# Side-chain swaps in a minibinder designed against EthD

The target was EthD, a protein from Pseudomonadota associated with degradation of ethyl tert-butyl ether. The site considered here was a largely helical surface bordered by loops, with a mixture of charged, polar and nonpolar side chains. The binder had 88 residues.

Target sequence: MIKMTLLIVRKAGTSFDEFKDYWVNKHLPIVQAVPEVAQYSRRYVQQYNTRSSPDHTPAAQFDGIAEAWFDSLEDALALVNSDNWINIIKKDDLNFLDVARTQMMLSEEKTFD

Starting binder sequence: SKEKLEELFEEFLELFQDFISFTQSKSPDSLYNFLELYYISFLDDLKVAIEEDEEEDEEELEEFMEELLEEFMEEAKEIVEEQIKKNQ

In silico complex, binder last:
């Protein structure tokens, strides 16, 4: 199982509440309408930074995390390299993300109970 | 300040260079598409930096911002064109 993790920095000049609202209410429907998303990804999770951290640990500089799961690396690459990813999803990212500072990792996932 | 705007310019140009160096996209259209994305992100940061500056003339900073945007476009285009040549 492959996981895509996006480490998200919000668009400059937007409040945290504006960022969350756009992501769930505007961006998410756009993403869900892209056929390759349903074809290749299995699960999608949005994490919003609570902006709280213990005193002994530096706070994360990211505003949120997007997580998506894929059966294989091939499927993940098929989505992120598609025309719809570039021309629809990445274009909409400009409305609420700092595209230059947002990072992505594709990783193997192991779960331990 | 103009110094802050120059720091953003250098930071974004380095971010773009690093990204282009690691990208697996070989399509010229895709590379120019990425340039547009970075340009807009740079513009957004510049605008916020100008709004937050209390010491310098806003109109003067906006003129400087336009100069930096033109320079970013010119240098970023060269980075893309170099990558296109490498991909041939």

All structures and outcomes were computed, and none was confirmed by experiment. Each candidate was built from the best design so far, called the baseline, and compared with it. The first baseline was the starting binder, which could not be placed reliably on the target.

## 1. Position 11

The swap was E to R at position 11, in the binder's first helix, where no contacts could be assigned to the glutamate. The candidate ranked lower and was dropped. Its placement was also uncertain, so the effect of reversing the charge could not be traced to any target residue.

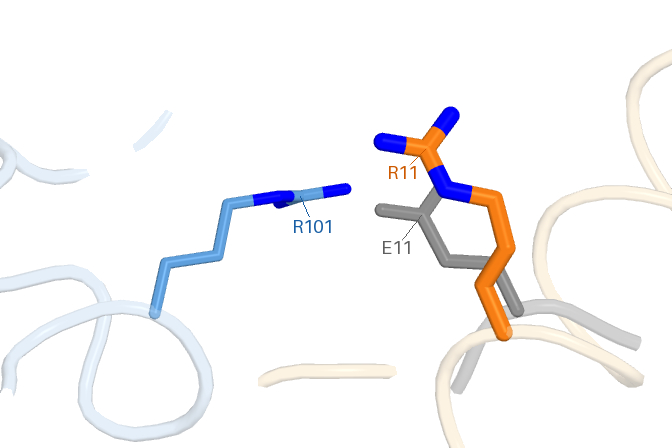
E to R at binder position 11 near target R101, with the old side chain in gray, the new one in orange and the target in blue. These views use one predicted model apiece and draw its polar contacts as dashes; a bond that most other predictions lack is treated as absent in the text.

## 2. Position 15

L to Y at position 15 put an aromatic ring in the first helix, replacing a leucine with no established partner. Predicted affinity was essentially unchanged, and the leucine was retained. The larger side chain left the binding mode unresolved.

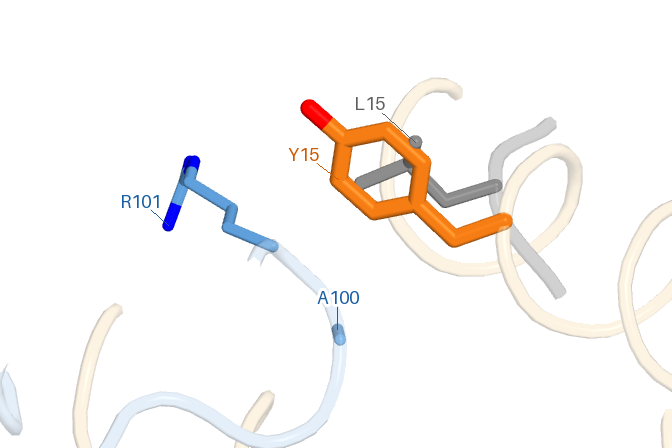
L to Y at binder position 15, with target A100 and R101.

## 3. Positions 11 and 41

E to K at position 11 was paired with S to N at position 41, in the second helix. Neither original residue had known contacts. The pair was a predicted loss and was discarded. With two swaps and no dependable complex, neither the charge reversal nor the new amide could be blamed.

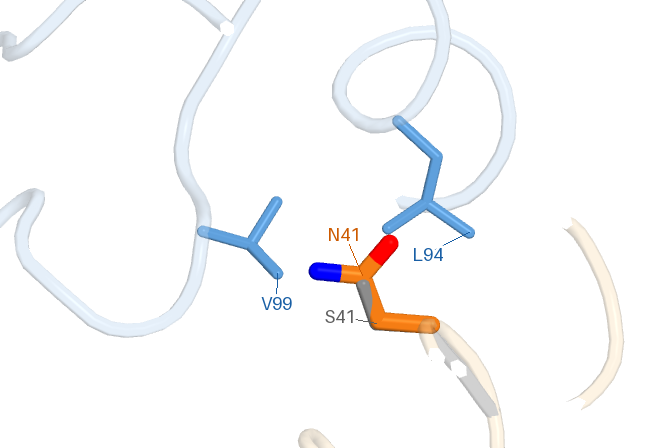
S to N at binder position 41, with target L94 and V99 and the old binder superposed on the new pose.

## 4. Positions 11 and 45

This candidate combined E to H at position 11 with D to W at position 45, replacing an acid of unknown role in each of the first two helices. It scored below the baseline and was not kept. Its position remained doubtful, leaving the histidine and bulky tryptophan without contacts to interpret.

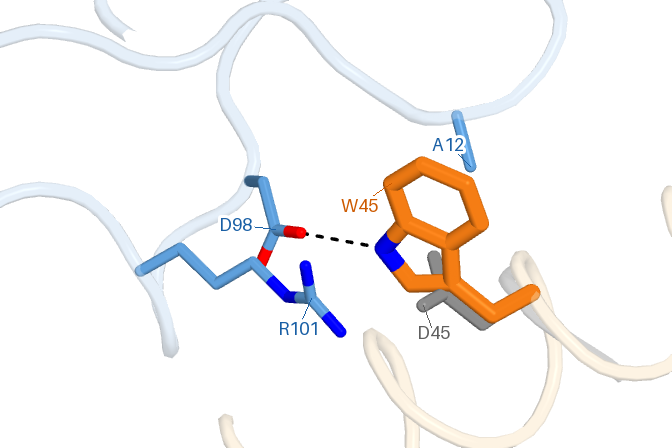
D to W at binder position 45, with target A12, D98 and R101.

## 5. Positions 12 and 48

F to W at position 12 and V to L at position 48 enlarged two hydrophobic residues, in the first and second helices, whose partners were undetermined. The result was expected to be a weaker binder, and both swaps were dropped. The added bulk produced no credible docking arrangement.

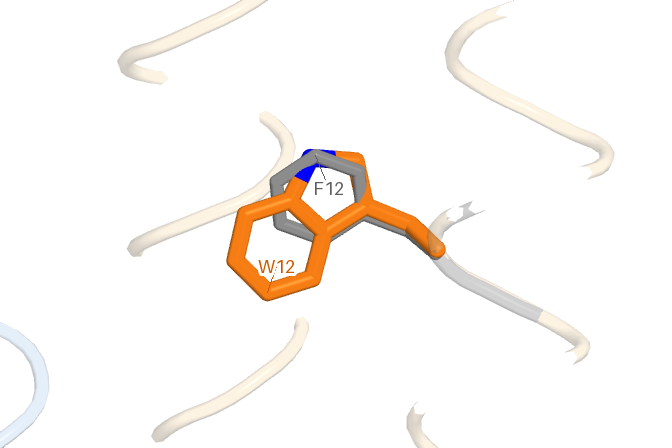
F to W at binder position 12, with the old binder superposed on the new pose and no target residue near enough to show.

## 6. Position 37

The swap was L to P at position 37, where the leucine had no reliable contacts. Predicted affinity was lower, so the baseline stood. The complex was still ill-defined, but proline lacks a backbone amide hydrogen and may have disturbed the second helix.

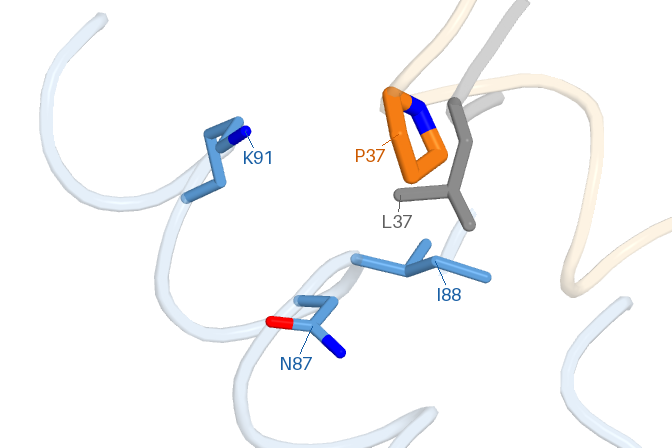
L to P at binder position 37, with target N87, I88 and K91 and the old binder superposed on the new pose.

## 7. Positions 44 and 45

D to E at position 44 and D to Y at position 45 replaced adjacent second-helix aspartates, neither with an identified partner. The candidate ranked lower and was set aside. The longer acid and the aromatic ring gave no trustworthy interface, and their effects could not be separated.

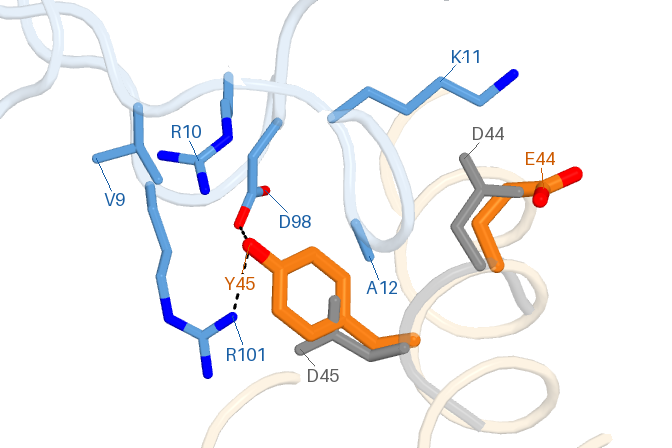
D to E at binder position 44 and D to Y at position 45, with target residues including K11, A12, D98 and R101.

## 8. Position 27

S to N at position 27 changed a binder loop residue with no defined contacts. The candidate scored level with the baseline, which kept its serine. Exchanging one small polar group for another did not settle where the binder sat.

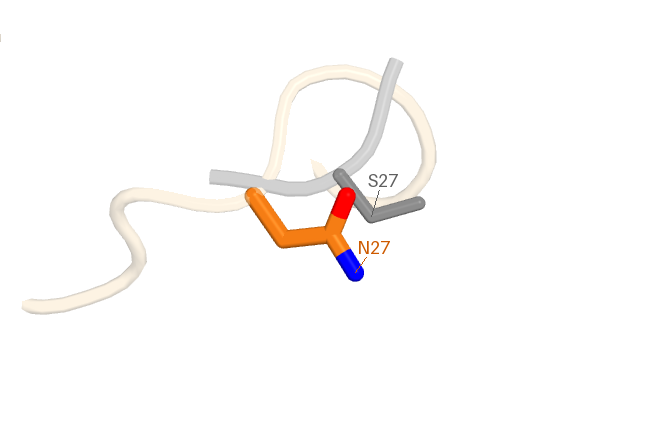
S to N at binder position 27, with no target residue within drawing range.

## 9. Position 34

F to Y at position 34 added a hydroxyl to a second-helix ring whose contacts were unknown. The predicted gain was large, and this candidate became the baseline.

The binder now adopted a well-defined position, with Y34 resting against target I86. Tyrosine offers a nonpolar face for such packing and a polar tip that tolerates water, which may have favored this arrangement. No hydrogen bond to the target was identified for the hydroxyl, however, so the contacts did not fully explain the size of the effect.

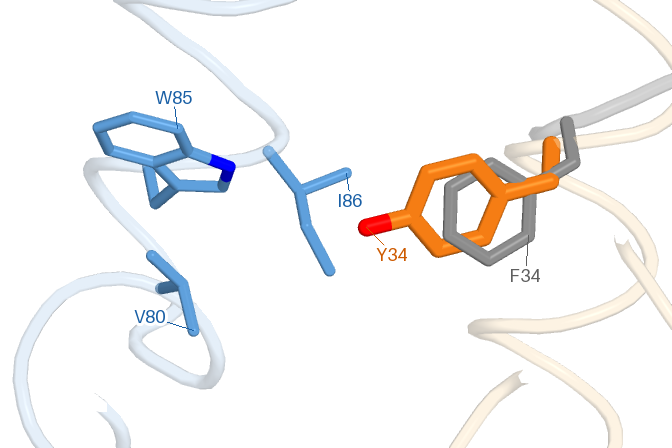
F to Y at binder position 34, with target V80, W85 and I86.

## 10. Positions 37 and 41

L to I at position 37 was combined with S to D at position 41. The leucine had lain against target K90, K91 and L94, and the serine had hydrogen-bonded to target D98. The candidate was expected to be a stronger binder, and both swaps were carried forward.

I37 kept the leucine's partners and also reached V99. D41 met L94, D98 and V99 and hydrogen-bonded to the backbone of V99 and A100, although its negative charge lay close to that of D98. Binder N33 lost its packing against target I86. The added packing and backbone bonds plausibly outweighed these costs, but neither swap could be credited alone.

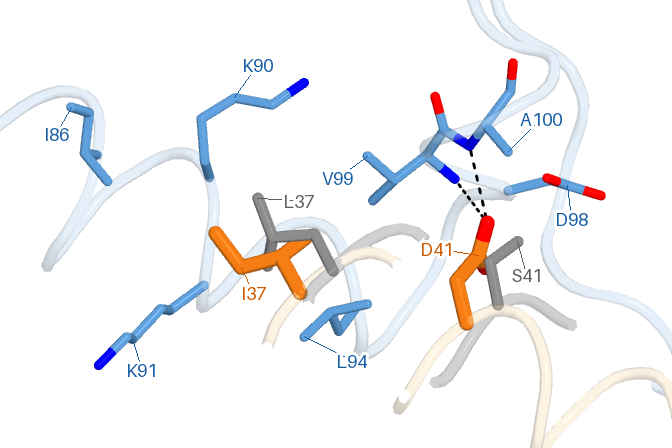
L to I at binder position 37 and S to D at position 41, with target residues including K90, K91, L94, D98, V99 and A100.

## 11. Position 41

D to N at position 41 neutralized the aspartate that bonded to the backbone of target V99 and A100 and packed against L94, V99 and the like-charged D98. The candidate scored above the baseline and replaced it.

N41 preserved the backbone bonds and formed a hydrogen bond to D98, though the earlier packing was no longer seen. Asparagine has nearly the shape of aspartate, but its amide can donate hydrogen bonds. The swap probably turned a repulsive neighbor into a partner.

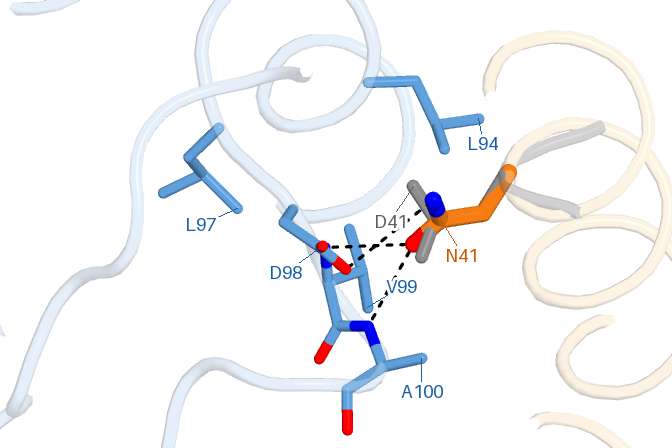
D to N at binder position 41, with target L94, L97, D98, V99 and A100.

## 12. Position 24

Q to G at position 24 removed a loop side chain that had leaned on target L77. The ranking hardly moved, and the glutamine stayed. Glycine only grazed target N81, suggesting that the L77 contact contributed little.

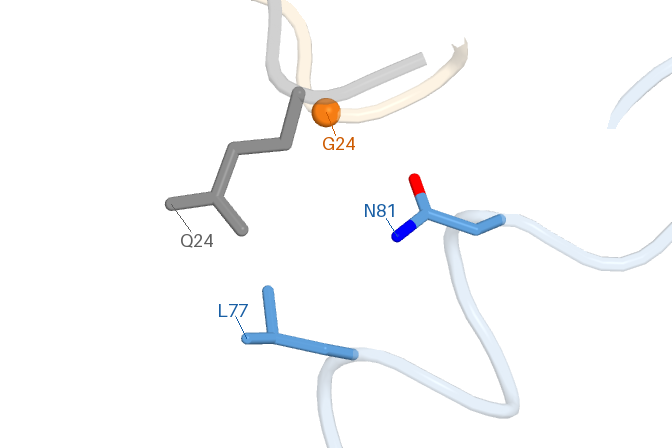
Q to G at binder position 24, with target L77 and N81.

## 13. Position 33

N to D at position 33 charged a second-helix residue that had hydrogen-bonded to target N87. There was no clear predicted gain or loss, and N33 was retained. The aspartate sat against target I86 instead. Either the hydrogen bond was worth little or the new packing compensated for it.

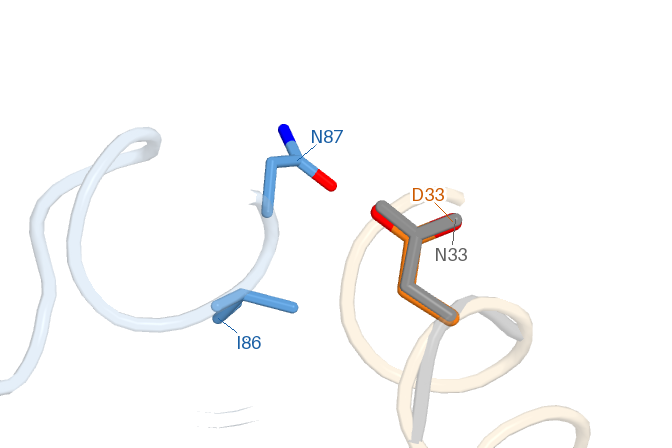
N to D at binder position 33, with target I86 and N87.

## 14. Position 41

N to A at position 41 removed the amide that bonded to target D98 and the backbone of V99 and A100. Predicted affinity was far lower, and the swap was rejected.

Alanine made only marginal contact with target L94. Its methyl group could supply none of the lost hydrogen bonds and may have left the target's polar groups unsatisfied. Together with the aspartate comparison, this suggested that the position needed hydrogen bonding, preferably without a negative charge.

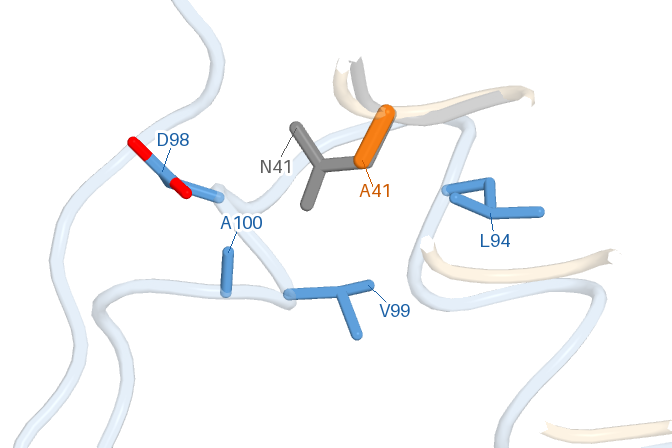
N to A at binder position 41, with target L94, D98, V99 and A100.

## 15. Position 37

I to V at position 37 shortened a side chain that, in this baseline, touched target K90, L94 and V99. The two designs ranked about equally, and isoleucine remained. Valine kept L94 and V99 while exchanging K90 for K91. This patch, formed by hydrophobic residues and the lysines' carbon chains, appeared to accept either branched side chain.

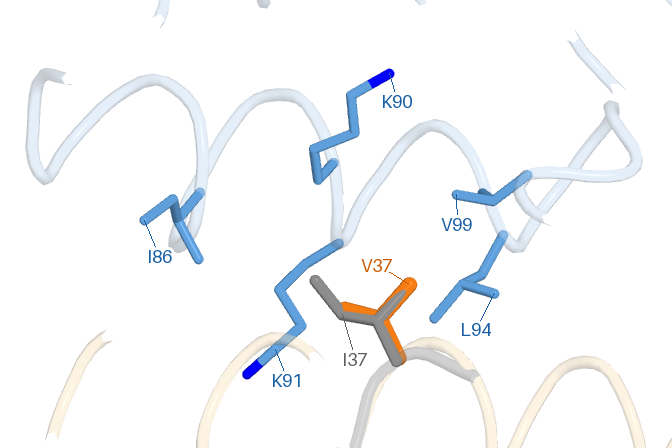
I to V at binder position 37, with target I86, K90, K91, L94 and V99.

## 16. Position 45

The swap was D to N at position 45, one helical turn beyond N41. The aspartate had formed a salt bridge with target R101 while lying near the negatively charged D98. The candidate ranked higher and became the baseline.

N45 hydrogen-bonded to both D98 and R101. Binder Y38 gained packing against V99, as did N41 against D98 and V99, while binder D44 lost its packing and salt bridge with target K11. An amide can donate to an acid and accept from an arginine, so it probably suited this mixed-charge spot better. Relief of the repulsion may also have let the helix settle against V99.

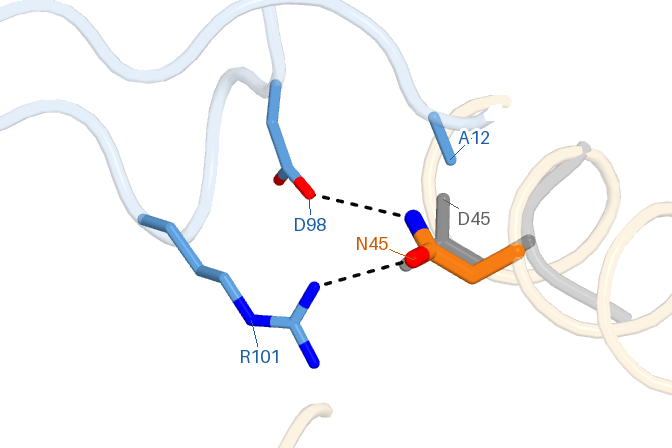
D to N at binder position 45, with target A12, D98 and R101.

## 17. Position 45

N to Q at position 45 added one methylene to the side chain linking target D98 and R101. The outcome was a predicted loss, so asparagine was kept.

Q45 made hydrogen bonds to the same partners, and binder D44 recovered its salt bridge with target K11, but binder Y38 no longer packed against V99. The longer, more flexible side chain may have shifted the helix or cost more to hold in place. Both comparisons at this position favored the design with the Y38 contact over the one with the D44 salt bridge.

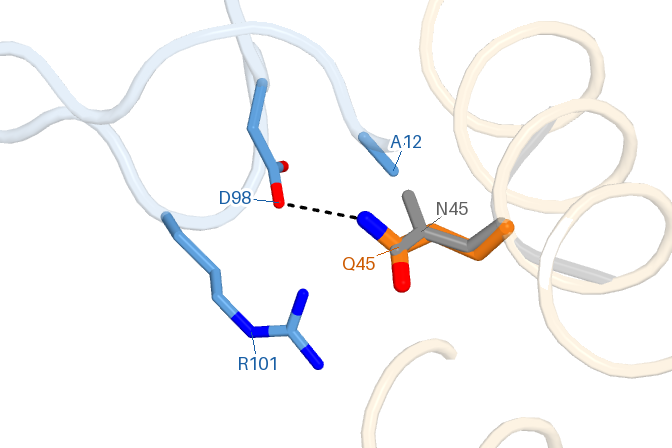
N to Q at binder position 45, with target A12, D98 and R101.

## 18. Position 58

E to K at position 58 reversed a charge in the third helix, where the glutamate had no persistent contact with the target. Predicted affinity stayed about the same, and the swap was not adopted. Lysine found no lasting partner either, consistent with a position outside the interface.

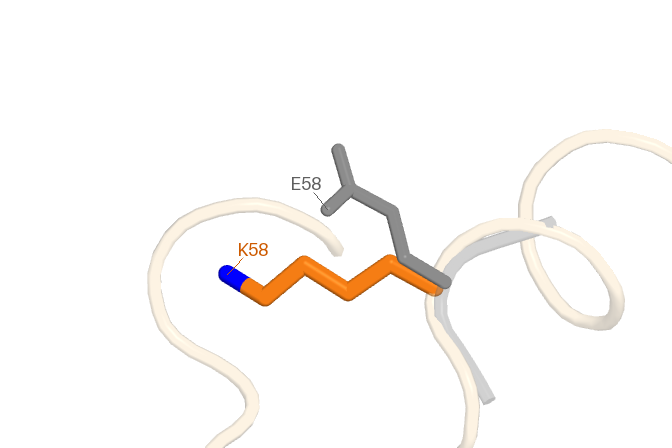
E to K at binder position 58, with no target residue close enough to appear.

## The final design and the target's preferences

The best design was candidate 16, which carried Y34, I37, N41 and N45. It ranked far higher than the starting binder and had a confidently modelled interface.

Final binder sequence: SKEKLEELFEEFLELFQDFISFTQSKSPDSLYNYLEIYYINFLDNLKVAIEEDEEEDEEELEEFMEELLEEFMEEAKEIVEEQIKKNQ

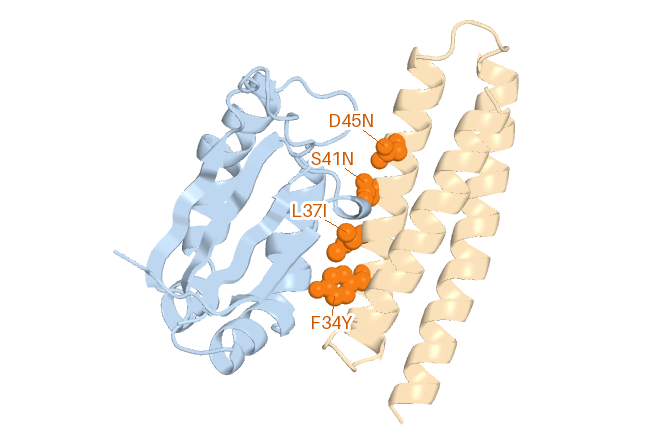
The final complex, with the target in pale blue, the binder in pale orange and side chains that differ from the start as orange spheres.

The binder's second helix carried most of the interface. The predictions favored tyrosine at position 34, against target I86 and K90, and a branched aliphatic residue at position 37, against K90, K91, L94 and V99. Further along, they favored short, neutral amides: N41 for D98 and the backbone of V99 and A100, and N45 for D98 and R101.

Other contacts surrounded this core, although their individual contributions were not established. Binder E11 and E36 formed salt bridges with target R101 and K91, respectively. Binder F12, L15 and Y38 covered the stretch from V99 to R101, while I40 met target L94 and V48 met target A12 and G13.

The predictions argued against acids beside target D98, loss of the hydrogen-bonding side chain at position 41 and a longer amide at position 45. Proline at position 37 and arginine at position 11 were also disfavored, though both were tried only before the binder had a defined position. Overall, the favored binder offered a helix with nonpolar packing from target I86 to V99 and compact, uncharged hydrogen-bonding groups facing D98 to R101.